Researcher: The target is a bacterial EfeO-type cupredoxin-like domain-containing protein: MAGNVIDIAADMGGFDRKTVRVRAGEPVTVRLTSLDNSHHTDGGGRHQWAVEELGVNIVAPPLGSSYRTFTPDKPGTYTFYCDICCGGRANPAMSGKLIVAG

The starting antibody Fv, numbered sequentially along each chain, is: VH: QVQLQQSGPRLVRPSQTLSLTCAISGDSVSAISVFWSWIRQSPSRGLEWLGRTFYYDGFRNDYAVSVKSRITVNPDTSRNQFTLQLNSVTPEDTALYYCARHGEDEDEDNVNAFAYWGQGTLVTVSS VL: QSALTQPASVSGSPGQSITISCTGTSSDLGSVTSVNWYQQHPDKAPKVLLYEDDKRASGVSSRFSGSKSGNTASLTISGLQAEDQADYHCSSRGLGGGYVFGGGTKLTVL

Backbone model:
């Protein structure tokens, strides 16, 4: 895994962080972990970390992890979300802020 | 401001059911993205999360594997409270029991740390 | 034993800095992905100090700071004061919607 690795976890109750901070122009790896098996989740135990404006989409398997390395170019505040289950991005627990500092 | 007030018996005999109540003020037990937990503390095991109830399209429950076969956490919307029932207790269940809340707060980004706790109830399991 | 390992005790003198570690003892399944820290004085419920590794809860002094590197989180208390004498607990998410706690660290201010 290259660069800084940022861990974030999710279950049916949401993400374990509301904010992820990165720097513009620097590669970052986000590693998403699902803390759910298929029990008690309408997404089959999968969870997502997606940022639409950056074309990033990470899907973690039940009780497992997935990651992606990307380089955000534009400073700003972006929304990350999981739409797989649990009301999707309309549910505040299933969204948060990606802060890209200049 | 959120406050949690605990009640329930402090002495329980082995094999019986431990029952505790946590009354909520300043919030609703059915509030979206809010989670209501029971946590206990003992000298030998420290803090130990037992289970939670929360509302998402109906009430849901998550329980620690160590107690999953014996625990029930019940919300009560009419009384705005939630209860712990722990069946078939042994002296190893002697502990200080807390109820606690995490989840969405007004303008706080803290959604996963327990910011509100009940006062604690020391429960002794003994003959 | 708990899934998170903390030293049983640490000590320091007023004005010094101390650091309390919290290390995961199991696989990558969320044990140290986002670490919270609690302070607990005798006969009191725990109080949130830090969340998301290094963010201070409202009203918490800037003398408390946090960091995380790999599978180890750290709480640092600078400018140690007598009132900092307490138990300190780390926690992280566990499987199935739960939480895991460290065994706790007793801080003595000498």
């Amino acid at each position: 895994m290259a660069g800084n690795v940022i861990d974030i976890a999710a279950d049916m109750g949401g993400f374990d962080r509301k904010t992820v901070r990165v720097r513009a122009g620097e590669p970052v790896t986000v590693r998403l972990t699902s803390l759910d098996n298929s029990h008690h989740t309408d997404g089959g135990g999968r969870h997502q970390w997606a940022v639409e404006e950056l074309g990033v989409n990470i899907v973690a398997p039940p009780l497992g992890s997935s990651y992606r390395t990307f380089t955000p170019d534009k400073p700003g505040t972006y929304t990350f979300y999981c739409d797989i289950c649990c009301g999707g991005r309309a549910n505040p627990a299933m969204s948060g802020k990606l802060i890209v500092a200049g | 401001q959120v406050q949690l007030q605990q009640s329930g018996p402090r002495l329980v005999r082995p094999s019986q059911t431990l029952s505790l109540t946590c009354a909520i003020s300043g919030d609703s037990v059915s509030a979206i993205s809010v989670f209501w937990s029971w946590i206990r503390q003992s000298p030998s095991r420290g803090l130990e999360w037992l289970g939670r109830t929360f509302y998402y399209d109906g009430f849901r429950n998550d329980y620690a594997v160590s107690v999953k076969s014996r625990i029930t956490v019940n919300p009560d919307t009419s009384r705005n409270q939630f209860t712990l029932q722990l069946n078939s207790v042994t002296p190893e269940d002697t502990a200080l029991y807390y109820c606690a809340r995490h989840g969405e707060d007004e303008d706080e980004d803290n959604v996963n740390a327990f910011a509100y706790w009940g006062q604690g109830t020391l429960v002794t399991v003994s003959s | 034993q708990s899934a998170l390992t903390q030293p049983a005790s640490v000590s320091g003198s007023p004005g010094q800095s101390i650091t309390i570690s919290c290390t995961g003892t199991s696989s990558d399944l969320g044990s140290v992905t986002s670490v919270n820290w609690y302070q607990q004085h005798p006969d009191k419920a725990p109080k949130v100090l830090l969340y998301e590794d290094d963010k201070r809860a409202s009203g918490v002094s800037s003398r408390f700071s946090g960091s995380k590197s790999g599978n180890t989180a750290s709480l640092t208390i600078s400018g140690l004061q007598a009132e900092d004498q307490a138990d300190y607990h780390c926690s992280s998410r566990g499987l199935g919607g739960g939480y895991v706690f460290g065994g706790g660290t007793k801080l003595t201010v000498l």

Modeller: All structures and binding outcomes here are computed predictions of the interface, with no measurements behind them.

Researcher: The first candidate combines heavy N to L at position 61 with light T to V at 33 and S to D at 34. What happens?

Modeller: It is predicted to weaken binding greatly. Light S34 hydrogen-bonds to target D16, while the other two positions contribute little contact. The candidate has no reliable pose. An aspartate beside D16 may be repelled, though the mutations are not separated.

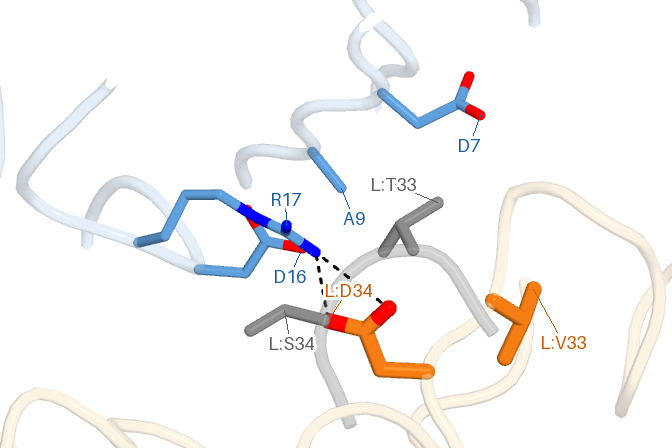
Light S to D at 34 and T to V at 33 are shown near target A9, D16 and R17, with old side chains gray, new ones orange and target residues blue. Throughout, dashed lines are the polar contacts of just the one model drawn; the text follows the consensus of the predictions, so the two can differ.

Researcher: What about heavy S to T at position 33?

Modeller: Predicted binding weakens sharply. This CDR-H1 serine hydrogen-bonds to target N91. Threonine keeps a hydroxyl but yields no convincing complex, suggesting that its extra methyl fits poorly.

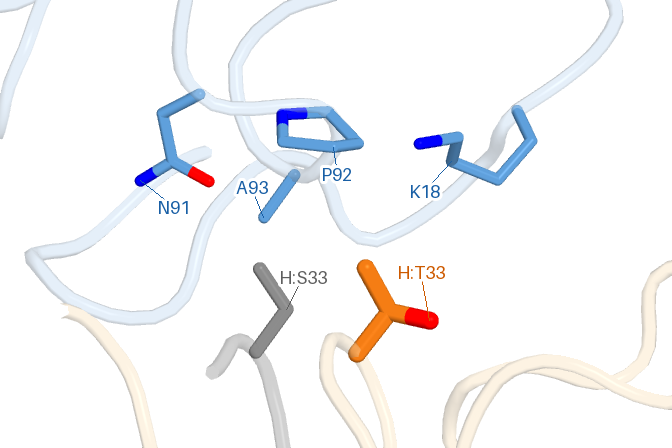
Heavy S to T at 33 appears with target N91, P92 and A93.

Researcher: And heavy R to N at position 60?

Modeller: That is also predicted to weaken binding greatly. The CDR-H2 arginine rests against target M12. Asparagine may be too short to cover that methionine, although its placement is uncertain.

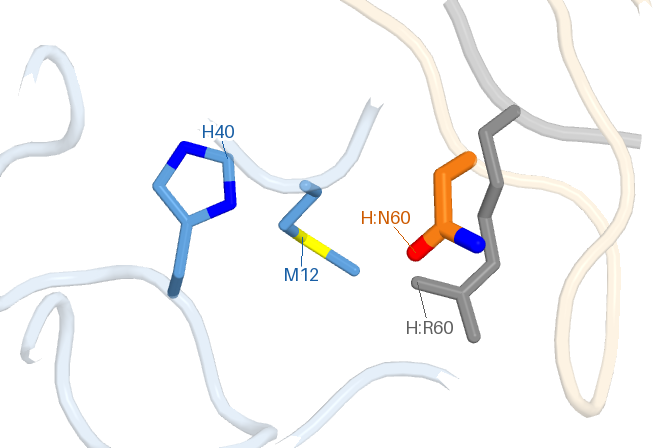
Heavy R to N at 60 is shown with target M12 and H40.

Researcher: How does light G to S at position 96 fare?

Modeller: Binding is expected to be far weaker. In CDR-L3, this glycine forms a backbone-to-backbone hydrogen bond with target L35. No dependable pose emerges with serine, perhaps because the loop needs a conformation that glycine adopts more easily.

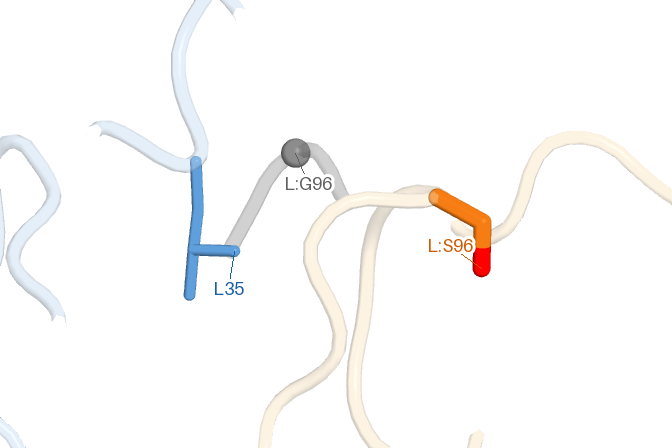
Light G to S at 96 is overlaid on the reference pose beside target L35.

Researcher: What does light D to W at position 53 do?

Modeller: It weakens predicted binding severely. The CDR-L2 aspartate makes a salt bridge with target R17. Bulky, neutral tryptophan cannot supply that charge pairing, which may explain why the complex is unresolved.

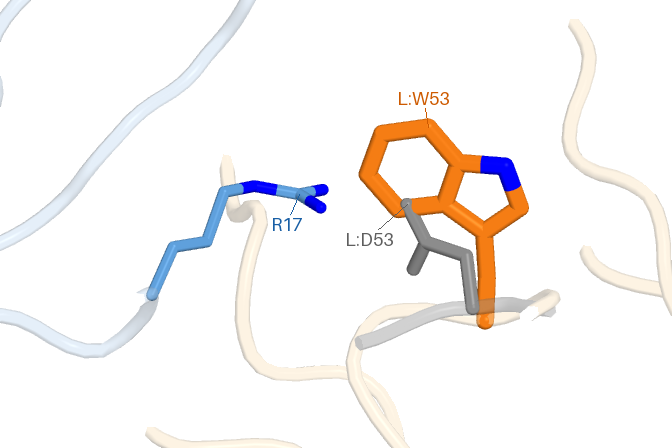
Light D to W at 53 is overlaid on the reference pose beside target R17.

Researcher: And D to R at that same light position?

Modeller: Again, modelled binding is much weaker, with no trustworthy pose. Arginine would put a positive charge opposite target R17. Both replacements point to the value of the original salt bridge.

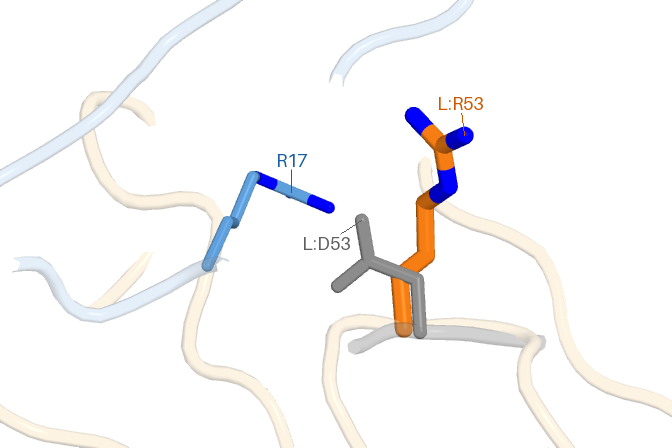
Light D to R at 53 is superimposed on the reference pose with target R17.

Researcher: What about light R to N at position 93?

Modeller: The prediction is a large loss of binding. This CDR-L3 arginine pairs with target D11 and lies against target L35. Asparagine lacks both its charge and its reach, a likely reason that no clear docking arrangement appears.

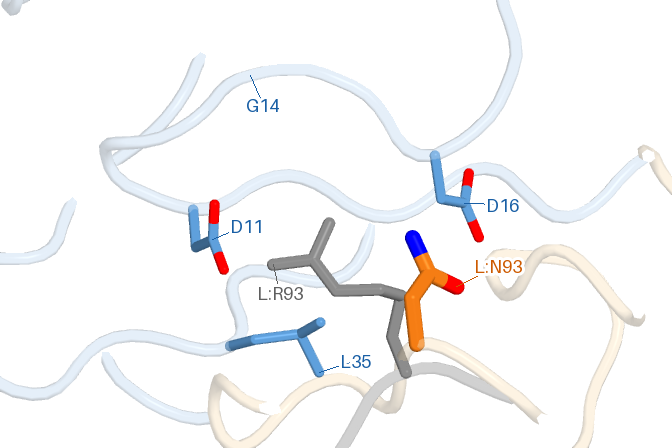
Light R to N at 93 is overlaid on the reference pose near target D11, D16 and L35.

Researcher: Suppose the light chain takes D to E at position 28, S to R at 34 and D to E at 53.

Modeller: Together they are predicted to weaken binding greatly. Light D28 has no stable contact, but light S34 and D53 hold target D16 and R17. Longer side chains might crowd that patch, though without a reliable pose or separate variants the cause stays open.

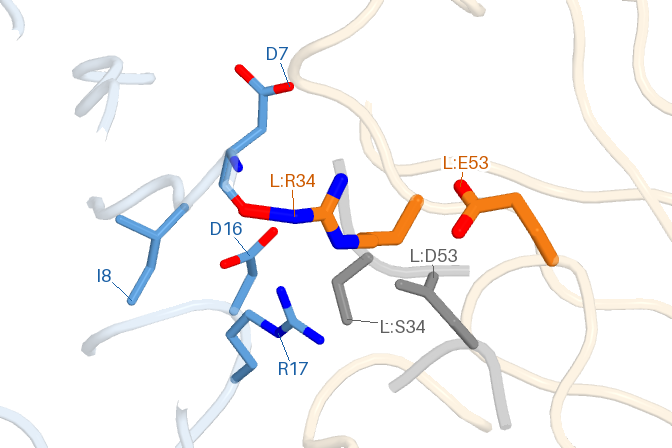
Light S to R at 34 and D to E at 53 appear with target D16 and R17.

Researcher: How about heavy Y to F at position 56, with light S to G at 34 and G to K at 94?

Modeller: Predicted binding falls steeply, and the pose is uncertain. Heavy Y56 lies against target M12 and hydrogen-bonds to the backbone of target C86 and G87. Phenylalanine lacks its hydroxyl, glycine removes a side chain beside target D16, and lysine adds bulk near target L35. Any of these could contribute.

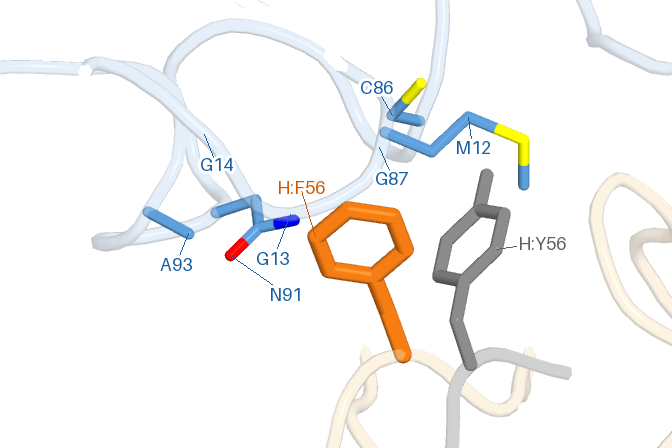
Heavy Y to F at 56 is shown with target M12, C86 and G87.

Researcher: What happens with light S to F at position 31?

Modeller: This is predicted to strengthen binding. The CDR-L1 serine makes no lasting contact, whereas phenylalanine settles against target D7 and R31, both on strands. Its ring probably covers surface that serine cannot reach. This candidate replaces the starting design as the reference.

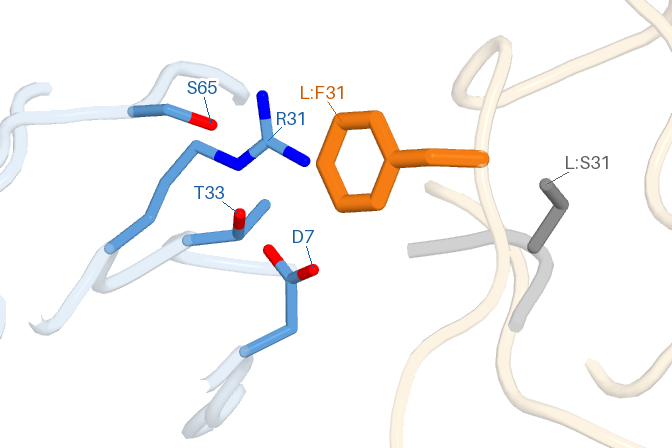
Light S to F at 31 appears near target D7 and R31, with the earlier binder overlaid on the candidate's pose.

Researcher: From there, what does heavy N to F at position 112 do?

Modeller: It weakens predicted binding, so the reference stays. The CDR-H3 asparagine hydrogen-bonds to the backbone of target F15. Phenylalanine touches target D11, D16 and L35 but gives up that bond, and light S34 loses its bond to the target D16 backbone. Gains elsewhere, including a salt bridge from light R93 to target D36, apparently do not compensate.

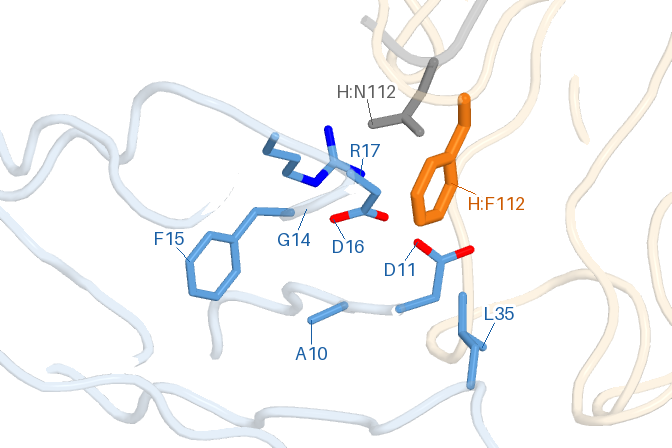
Heavy N to F at 112 is shown among target D11, F15, D16 and L35.

Researcher: And heavy R to K at position 52, with light V to H at 32 and E to D at 52?

Modeller: Much weaker binding is predicted, with no credible pose. Heavy R52 pairs with target D11, light E52 hydrogen-bonds to the target K18 backbone, and light V32 grazes target D7. Lysine and aspartate preserve charge but alter reach, which may matter, though the histidine could also be responsible.

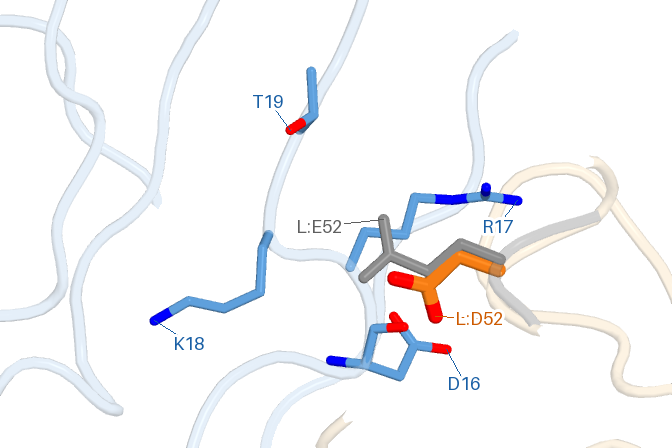
Light E to D at 52 is overlaid on the reference pose near target R17 and K18.

Researcher: What about light G to A at position 94?

Modeller: Modelled binding strengthens, and this becomes the reference. Both residues only brush target L35, so local contacts do not explain it. Elsewhere, heavy S33 gains contact with target P92 and a hydrogen bond to the target A93 backbone, and heavy F35 also reaches A93. The methyl may subtly change how the antibody sits.

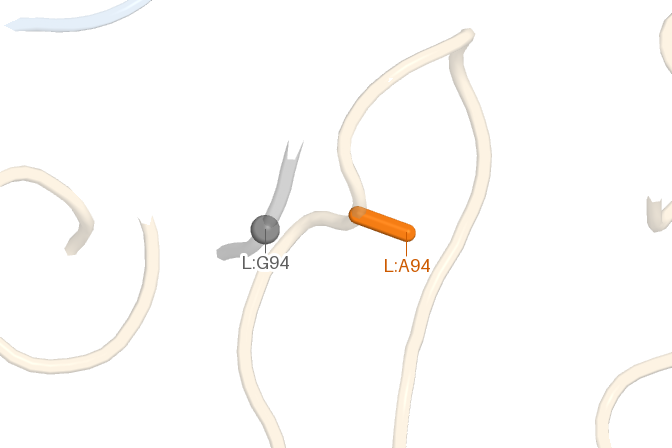
Light G to A at 94 is shown with no target residue close enough to draw.

Researcher: How about heavy R to N at position 52, with light K to S at 55 and G to R at 96?

Modeller: Predicted binding is far weaker, with no dependable pose, and none of these is kept. Asparagine cannot replace the salt bridge from heavy R52 to target D11, and arginine may distort the light G96 backbone that bonds to target L35. Light K55 only grazes target T19. Their separate effects are unknown.

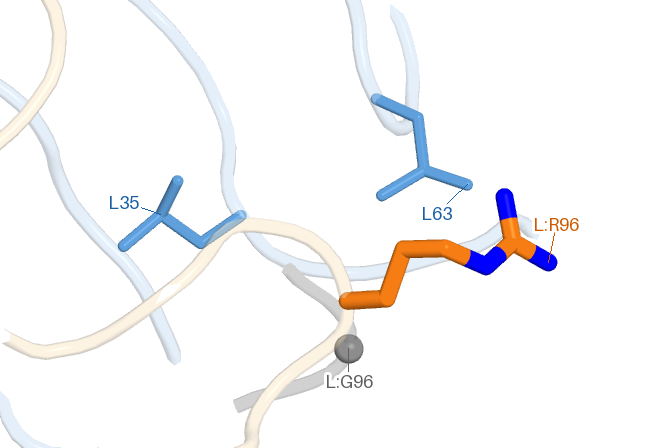
Light G to R at 96 is shown with target L35 and L63.

Researcher: Take three heavy mutations: S to G at position 33, R to Y at 60 and E to Y at 104.

Modeller: The set is predicted to strengthen binding and is carried forward as the reference. Heavy Y60 lies against target M12, which the arginine by now only skims. Heavy Y104 keeps contact with target P92 but gives up the salt bridge to target K18, and heavy G33 loses the serine's hydrogen bonds. Meanwhile heavy I32 meets target N91, and heavy Y56 gains contact with target D42 and a bond to the target C86 backbone. Better packing may outweigh the polar losses, but no single mutation can take the credit.

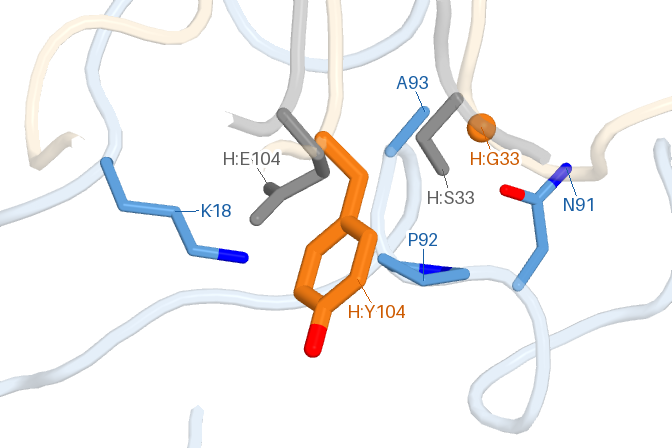
Heavy S to G at 33 and E to Y at 104 appear with target K18, N91, P92 and A93.

Researcher: What does light R to N at position 93 do in this background?

Modeller: It greatly weakens predicted binding. Here the arginine pairs with target D11 and hydrogen-bonds to the backbone of target G13, G14 and F15. Asparagine retains only the contact with target L35, suggesting that the polar network is what counts.

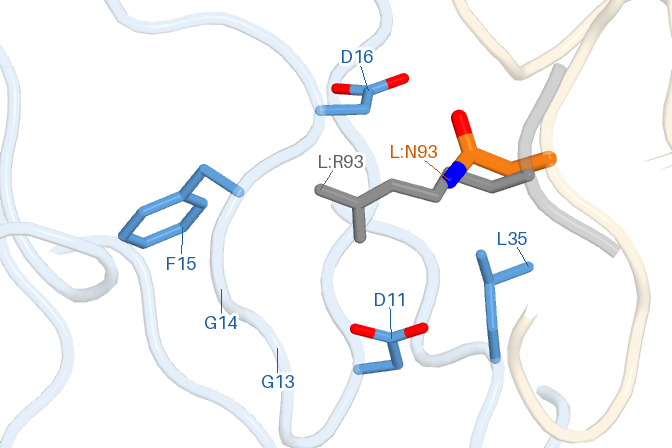
Light R to N at 93 appears with target D11, G13, G14, F15 and L35.

Researcher: How does heavy R to Y at position 52 fare, with light G to L at 96 and G to H at 98?

Modeller: Binding is expected to weaken severely, and the complex is poorly defined. Heavy R52 and the light G98 backbone both engage target D11, while light G96 bonds to target L35. Lost charge, a crowded CDR-L3 or both could be responsible.

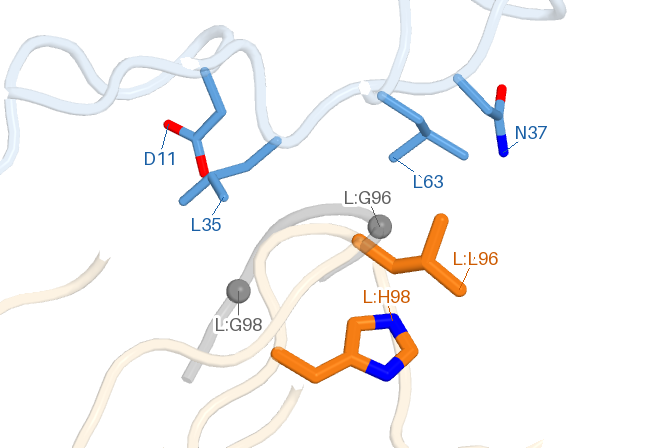
Light G to L at 96 and G to H at 98 are shown near target D11 and L35.

Researcher: And heavy Y to H at position 56, Y to R at 60 and Y to D at 104?

Modeller: These are predicted to weaken binding. Heavy H56 keeps target C86 and bonds to target N91, but leaves target M12, D42 and G87. Heavy R60 still meets M12 and adds a salt bridge to D42, while heavy D104 loses target P92. The reduced aromatic packing seems to cost more than the new polar contacts return.

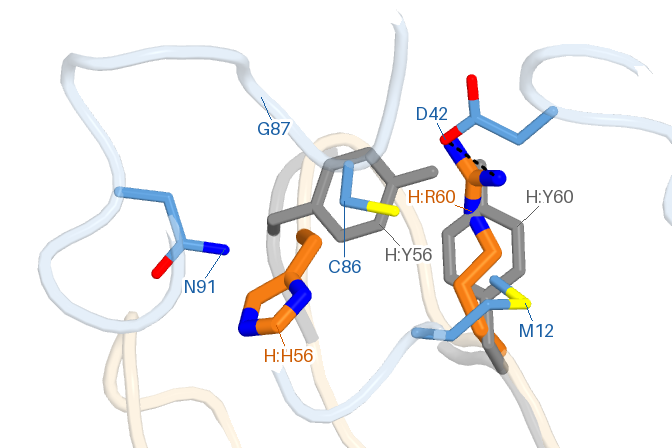
Heavy Y to H at 56 and Y to R at 60 appear with target M12, D42, C86 and N91.

Researcher: Which candidate ranks best overall?

Modeller: The one with light F31 and A94 and heavy G33, Y60 and Y104, predicted to bind far more strongly than the start: VH: QVQLQQSGPRLVRPSQTLSLTCAISGDSVSAIGVFWSWIRQSPSRGLEWLGRTFYYDGFYNDYAVSVKSRITVNPDTSRNQFTLQLNSVTPEDTALYYCARHGYDEDEDNVNAFAYWGQGTLVTVSS VL: QSALTQPASVSGSPGQSITISCTGTSSDLGFVTSVNWYQQHPDKAPKVLLYEDDKRASGVSSRFSGSKSGNTASLTISGLQAEDQADYHCSSRALGGGYVFGGGTKLTVL

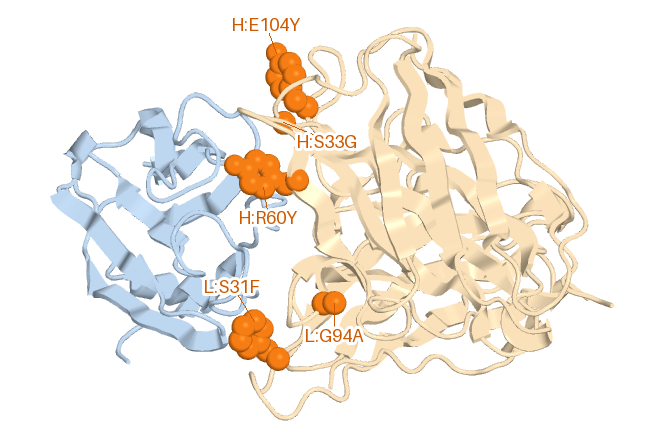
The final complex shows the target in pale blue and the binder in pale orange, with side chains that differ from the start as orange spheres.

Researcher: What does this target want from a binder?

Modeller: The predictions favor arginines at heavy 52 and light 93 for target D11, aspartate at light 53 for target R17, and polar heavy N112, light S34 and light E52 along the target backbone from F15 to K18. Around that core they favor aromatics: heavy Y56 and Y60 on target M12, heavy Y104 on target P92, and light F31 on target D7. Small residues suit heavy 33 and light 94, and glycine suits light 96 beside target L35. The predictions argue against removing the charges facing target D11 and R17, putting bulky side chains at light 94, 96 or 98, or trading hydrogen bonds in the core for bulk.